User: Which surface of the TRAM domain-containing protein from Natrialbaceae does this antibody Fv cover?
Target: MTELTIPRDAGTEEASALVKEHVAVGDKVEIREADRTGGDDVAMTGEVTGIEPGYLELDGQSPKNGSPRYDEIRTVTRVDAETGGH
Starting Fv: VH: QVQLVQSGAEVKKPGSSVKVSCKASGGSLSVYEVGWVRQAPGQGLEWVGSVYPLDGETNYARKFQGRVTITADKSSNIAYMELTSLRFEDTAVYYCARAPIVTAVTVDGAPGLRITVWGQGTTVTVSS VL: QSALTQPPSASGSPGQSVTISCTGTYNNIGRANFVSWYQQHAGKVPKLMIFEVSRRASGVPDRFSGSKSGNTASLTVSGLQAEDEADYYCSSFDSSLGILVFGGGTKLTVL

Folding the sequences together gives this model.
Amino acid sequence: MTELTIPRDAGTEEASALVKEHVAVGDKVEIREADRTGGDDVAMTGEVTGIEPGYLELDGQSPKNGSPRYDEIRTVTRVDAETGGH
Amino acid sequence: QVQLVQSGAEVKKPGSSVKVSCKASGGSLSVYEVGWVRQAPGQGLEWVGSVYPLDGETNYARKFQGRVTITADKSSNIAYMELTSLRFEDTAVYYCARAPIVTAVTVDGAPGLRITVWGQGTTVTVSS
Amino acid sequence: QSALTQPPSASGSPGQSVTISCTGTYNNIGRANFVSWYQQHAGKVPKLMIFEVSRRASGVPDRFSGSKSGNTASLTVSGLQAEDEADYYCSSFDSSLGILVFGGGTKLTVL
């Protein structure tokens, strides 16, 4: 399992670039996001189904329904070894 | 879009010091681990060390321990490598290097250290 | 003396495949899947080609592939082209030394 860390002071463009280099469609991931109120980070899991301009699509879901925006991501952990890159 | 721009070539005498700068653009310095890699004339790549932006910790190759200081100034987006007590064998091109913060969770958090962006290199020549 | 061992040279004709080996130890290549490969043309800065053993960096053609078995990683360049002529370096984190280590480099010649 490999974990990408995105520091708090990363901008959206930087966070997007880091995530796009770390994951591919078909990867199973755990995402940790910052709570906007300053509370504990929120964890979510899913399969990457799309690498969109503003968000990482998990399990075909929208940003409102469990797909994280790049600027809110603190970590991305791949739970599967890469099996066939494109 | 992302660039690492290094300070100019240096000619130094044995026993002196050199400080090489590396200005990052296209993002905050704290987003990446910043490292230094050198290449002596006609030779391969050699790791000098790095600074870890989350806690400011440094990690130096043993052969440079006690002679190298790697720092970063997040407000200016500039990293520095200072090498003291210069020797003839320190003659090399010194690259600053930028790696995303990636760890192997299942292998004691070992860092990945894949270098995605390289500076243009700074030639340091040590001669008498 | 490089911590990772590469052949000093390799060659092939256009259209052929060449495999470059990178042999380390349990403490580096054998421990984690953090093998990278860098291409360096003469007089140029290195460029990341492969990371995490087999993942291609952005913009790297499919003809570049990576693998490992035990303590040996391999870079395979298929469909050789003239512009593939360069030096190639492997790298891995070494848990005993606590640093990134590089292979000695392989000069790839396209005949």

Model: It covers the N-terminal strand and following loop, a helix carrying E14 and L18, and a charged patch at D27 and R78. All structures and binding effects here are model predictions, not experimental findings. H: and L: mark the antibody's heavy and light chains, numbered sequentially, and unprefixed residues are the target's. Each mutant is built on and compared with the reference, the best design so far.

User: H:S28 hydrogen-bonds to E14 through its backbone, H:V102 rests on L4, and H:G109 has no lasting contact. True or false: H:S28T+H:V102L+H:G109N weakens binding.

Model: True, predicted binding is weaker. The mutant cannot be placed reliably on the target, and no single swap can be blamed.

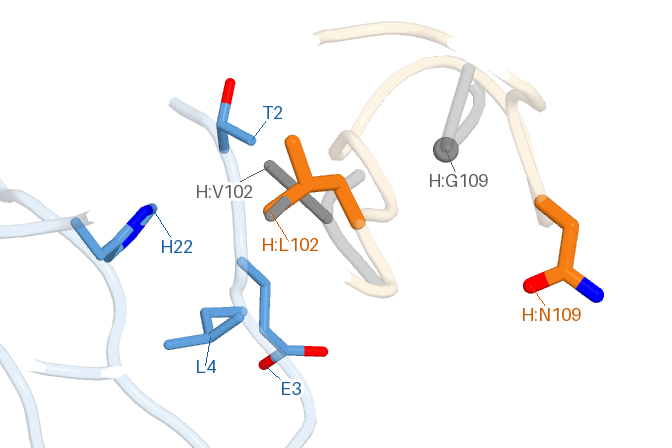
H:V102L and H:G109N near T2, E3, L4 and H22, with old side chains gray, new ones orange and target residues blue. Each close-up shows one of several predicted models, with close polar atoms joined by dashes; some don't hold up in repeat predictions, and the text doesn't count them.

User: H:T103, in CDR-H3, pairs backbones with E3. Is H:T103L bad news?

Model: Yes, very bad in the prediction, with no dependable pose. Beta-branched threonine favors an extended backbone, so leucine may undermine the strand pairing.

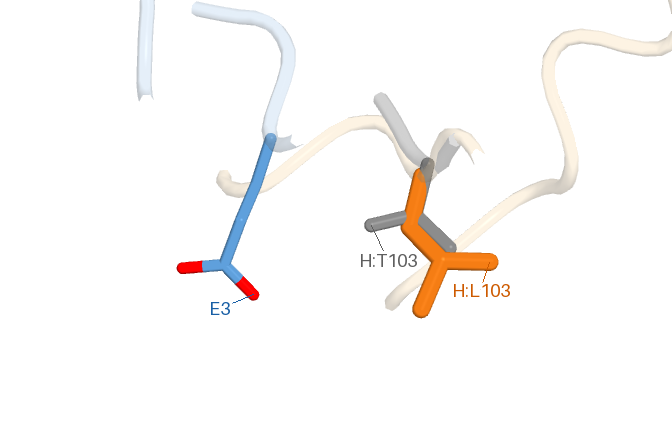
H:T103L beside E3.

User: Back to H:S28 in CDR-H1, with its backbone bond to E14. Is H:S28R worse than the reference?

Model: No, it is predicted to bind better and becomes the reference. Arginine keeps that bond, lies against E14, forms salt bridges with D9 and E14, and hydrogen-bonds to D9's backbone. A long, positive side chain probably suits this acidic spot.

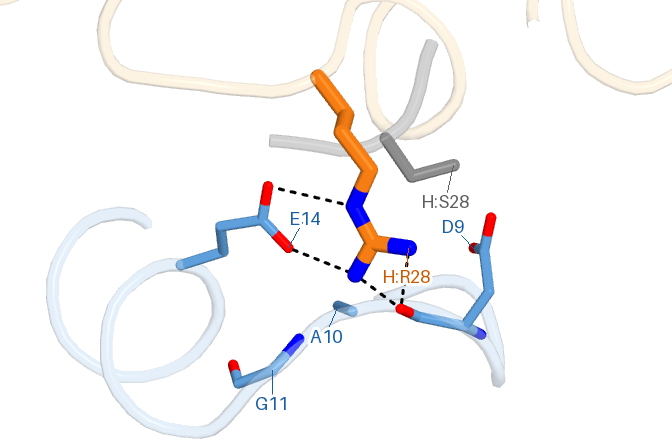
H:S28R with D9, A10, G11 and E14.

User: H:A104 only grazes M1. True or false: H:A104D weakens binding.

Model: False, predicted binding barely shifts, so the reference stays. Aspartate also just brushes M1, suggesting that this side chain contributes little.

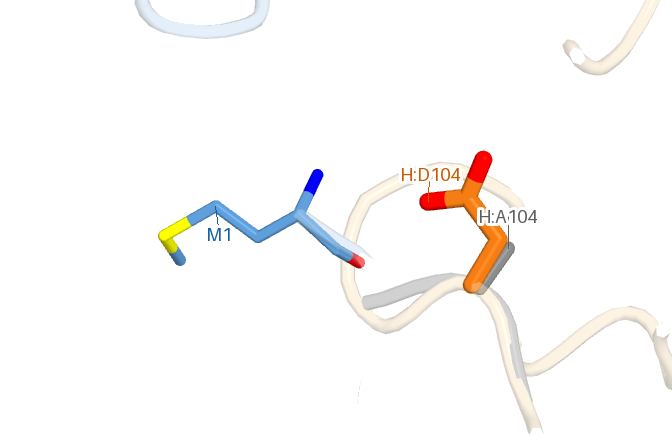
H:A104D beside M1.

User: H:P100 skims L4 and L18. H:I101 pairs backbones with T5 and rests on it, while H:V105 pairs with M1 and contacts M1 and E3. Is H:P100S+H:I101N+H:V105W bad news?

Model: Yes, computed binding is far worse, and no reliable pose emerges. Together the swaps may disrupt CDR-H3's fit along the target strand.

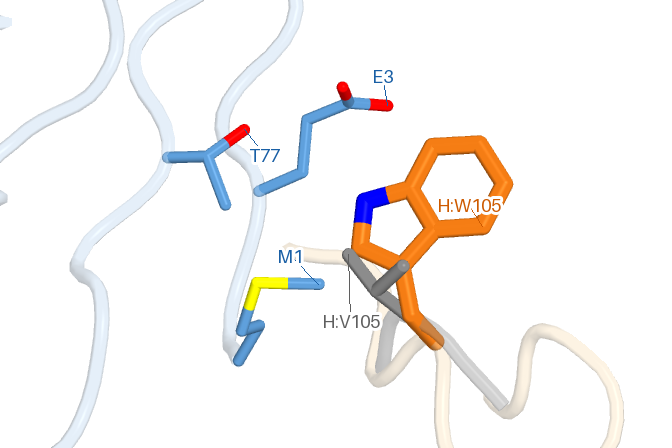
H:V105W with M1, E3 and T77.

User: H:R28 bridges D9 and E14, H:S30 hydrogen-bonds to D9, and H:Y32 leans on L18. Is H:R28K+H:S30N+H:Y32F worse than the reference?

Model: Yes, it is predicted to be worse. Lysine keeps the backbone bond and packing with E14 but forms neither salt bridge, asparagine hardly reaches D9, and phenylalanine still meets L18. The lost polar contacts are a plausible cause, though the swaps are not separated.

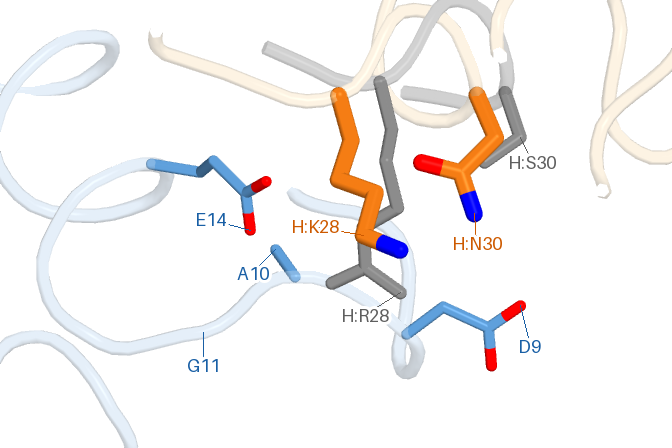
H:R28K and H:S30N with D9, A10, G11 and E14.

User: H:G27 brushes E14 and H:L54 brushes P7. L:R55 forms a salt bridge with D27 and lies against the like-charged R78. True or false: H:G27A+H:L54F+L:R55G weakens binding.

Model: True, modelled binding is much weaker, with no trustworthy pose. Glycine cannot bridge to D27, but either heavy-chain swap could also be responsible.

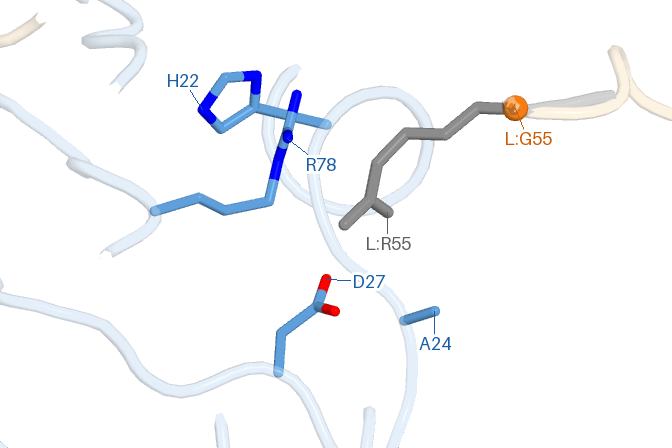
L:R55G overlaid on the reference pose, with H22, A24, D27 and R78.

User: H:R114 sits close to R78, another positive charge. Is H:R114L bad news?

Model: Yes, the prediction is worse. Leucine makes no stable contact with the target. Removing a repulsion might be expected to help, so the contacts do not explain this result.

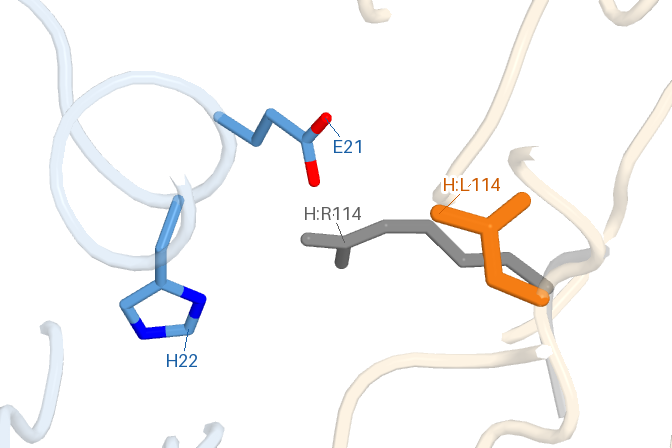
H:R114L near E21 and H22.

User: H:I101 lies against T5 and pairs with its backbone. Is H:I101T worse than the reference?

Model: Yes, far worse by prediction. Threonine loses T5 and only grazes L4. H:R28 loses its backbone bond to E14, while H:R98 gains a salt bridge with E21. Isoleucine's nonpolar bulk may help seat the loop.

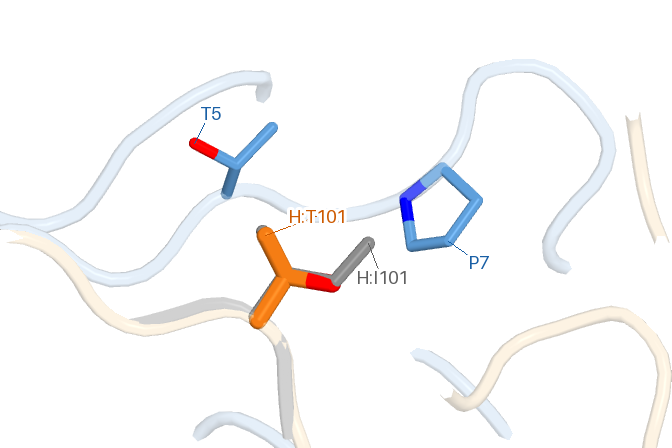
H:I101T with T5 and P7.

User: L:E52, in CDR-L2, forms a salt bridge with R78 and both touches and hydrogen-bonds to T2. True or false: L:E52L weakens binding.

Model: True, predicted binding falls sharply, and the pose becomes uncertain. Leucine can supply neither polar bond, and it probably leaves R78 facing L:R55 and H:R114 with less negative charge to offset them.

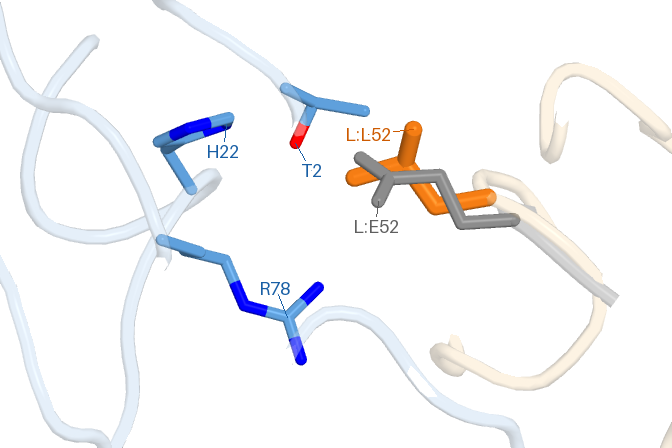
L:E52L with T2, H22 and R78.

User: H:R28 holds D9 and E14, H:E33 has no regular partner, and H:A104 grazes M1. Is H:R28T+H:E33V+H:A104D bad news?

Model: No, the prediction is good news, and this becomes the reference. Threonine only rests against E14, valine finds no partner, and aspartate still grazes M1. The interface shifts: H:S30 hydrogen-bonds to E14, H:Y32 does so to E21, and H:I101 lets go of T5. Removing H:E33's charge could help against an acidic target, but no swap can take the credit, especially as H:A104D alone changes little.

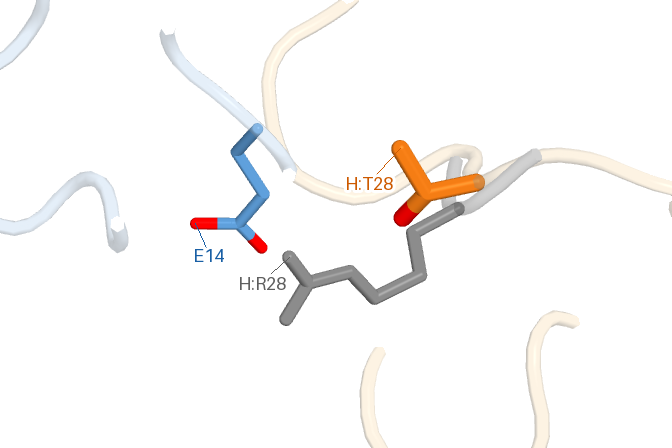
H:R28T beside E14, with the earlier binder superimposed on the mutant's pose.

User: H:P100 now makes only glancing contact with L18 and E21. Is H:P100L worse than the reference?

Model: No, it is predicted to be better and is carried forward as the reference. Leucine settles against E21 and H22, and H:T116 hydrogen-bonds to E21 as H:Y32 stops doing so. The longer nonpolar side chain probably fills space along the helix that proline cannot reach.

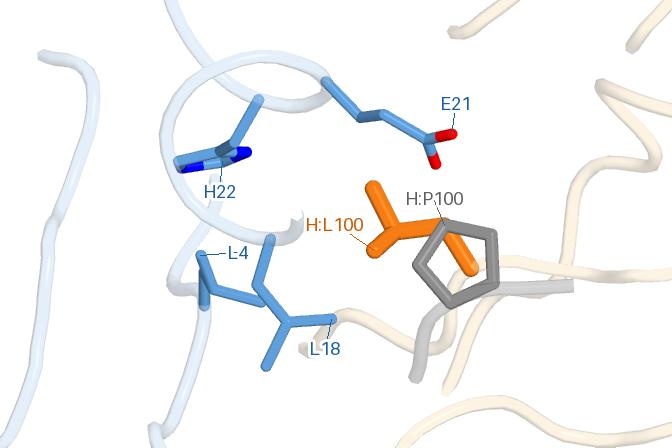
H:P100L with L4, L18, E21 and H22.

User: H:S30 hydrogen-bonds to E14, L:N33 has no lasting contact, and L:R55 bridges to D27 while lying against R78. True or false: H:S30G+L:N33Q+L:R55W weakens binding.

Model: True, computed binding is weaker. Glycine and glutamine make no consistent contact, and tryptophan lies against R78 and H86 without the salt bridge. The added packing may not repay the lost bonds to E14 and D27, though their shares are unknown.

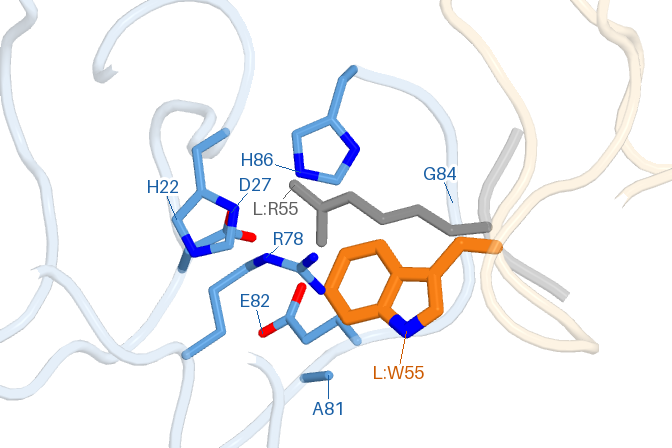
L:R55W with H22, D27, R78, A81, E82, G84 and H86.

User: H:S30 in the reference still has that bond to E14. Is H:S30R bad news?

Model: No, it is neither good nor bad in the prediction, and the reference stays. Arginine forms salt bridges with D9 and E14 and hydrogen-bonds to D9's backbone. Confining a flexible, well-hydrated side chain may cost as much as those bonds return.

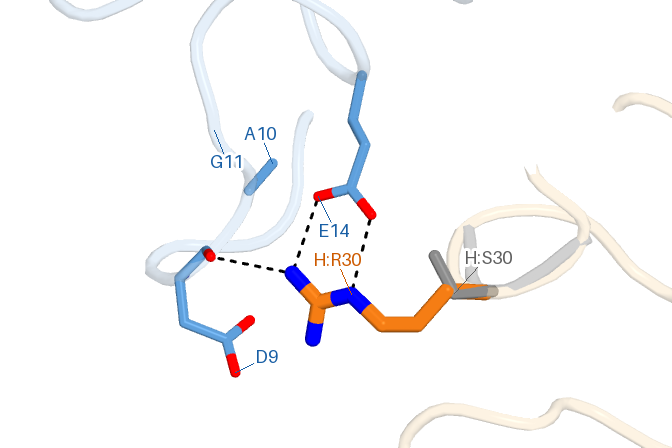
H:S30R with D9, A10, G11 and E14.

User: L:S54 has no persistent contact with the target. Is L:S54N worse than the reference?

Model: No, they are predicted to be comparable, so serine stays. Asparagine finds no partner either, which likely explains the tie.

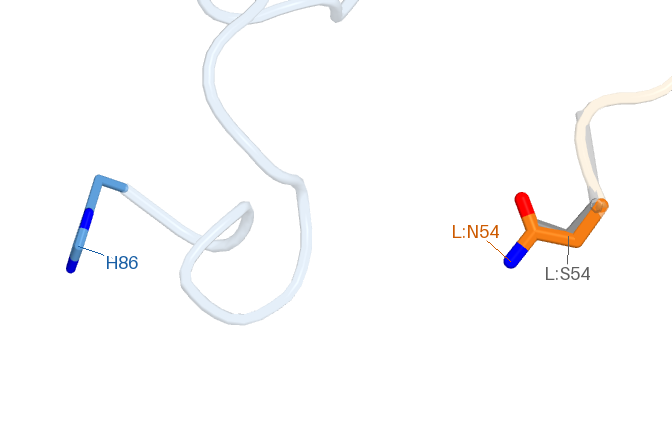
L:S54N near H86.

User: H:Y52 just skims P7. True or false: H:Y52P weakens binding.

Model: False, modelled binding hardly moves, and the reference is kept. Proline loses touch with P7, suggesting that the ring adds little. Elsewhere, H:L100 leaves H22 and H:Y32 regains its bond to E21.

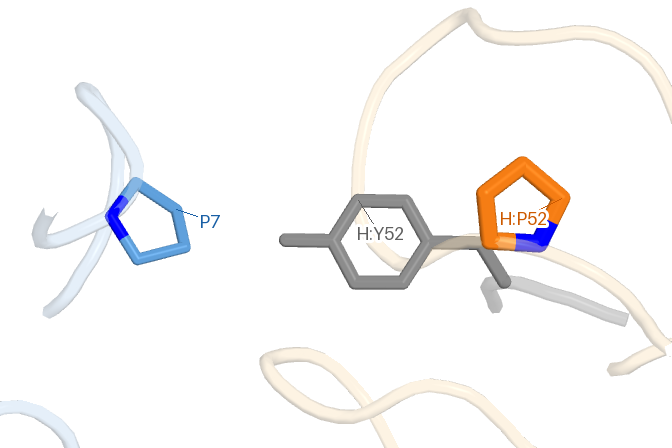
H:Y52P near P7.

User: Which design is best overall?

Model: The one carrying H:S28T+H:E33V+H:P100L+H:A104D. It is predicted to bind far better than the start, with a confidently modelled interface.
Final Fv: VH: QVQLVQSGAEVKKPGSSVKVSCKASGGTLSVYVVGWVRQAPGQGLEWVGSVYPLDGETNYARKFQGRVTITADKSSNIAYMELTSLRFEDTAVYYCARALIVTDVTVDGAPGLRITVWGQGTTVTVSS VL: QSALTQPPSASGSPGQSVTISCTGTYNNIGRANFVSWYQQHAGKVPKLMIFEVSRRASGVPDRFSGSKSGNTASLTVSGLQAEDEADYYCSSFDSSLGILVFGGGTKLTVL

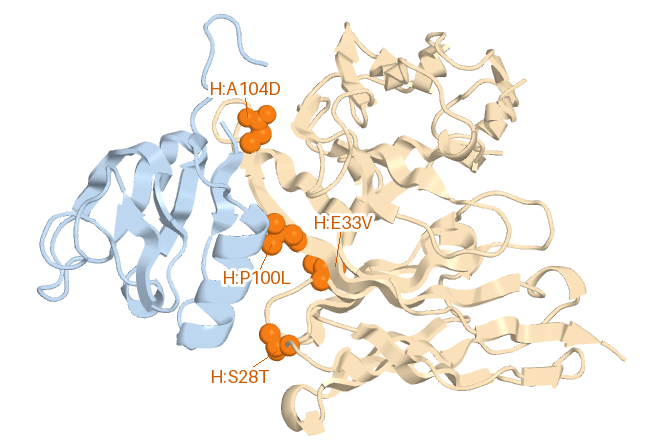
The final complex, with the target pale blue, the binder pale orange and side chains that differ from the start as orange spheres.

User: What does this target want from a binder?

Model: The predictions favor a CDR-H3 that runs along the target's N-terminus, with beta-branched H:T103 and H:V105 pairing backbones with E3 and M1. They favor isoleucine over threonine at H:101, although its T5 contact proves dispensable.

Along the helix, they favor leucine at H:100 against E21 and H22, with H:V31 and H:Y32 covering L18. The acidic residues take polar or positive partners: H:S30 for E14, and H:R98 and H:T116 for E21. Arginine at H:28 helps on its own but is not essential, and at H:30 it brings no clear gain.

At the charged patch, they favor acidic L:E52 for R78 and T2 and, less certainly, basic L:R55 for D27. H:R114 is worth keeping despite nearby R78, and in the final model it hydrogen-bonds to E21's backbone. H:52, H:104 and L:54 tolerate the swaps tried. The predictions argue against leucine at H:103, H:114 or L:52, and against trading established polar bonds for nonpolar bulk.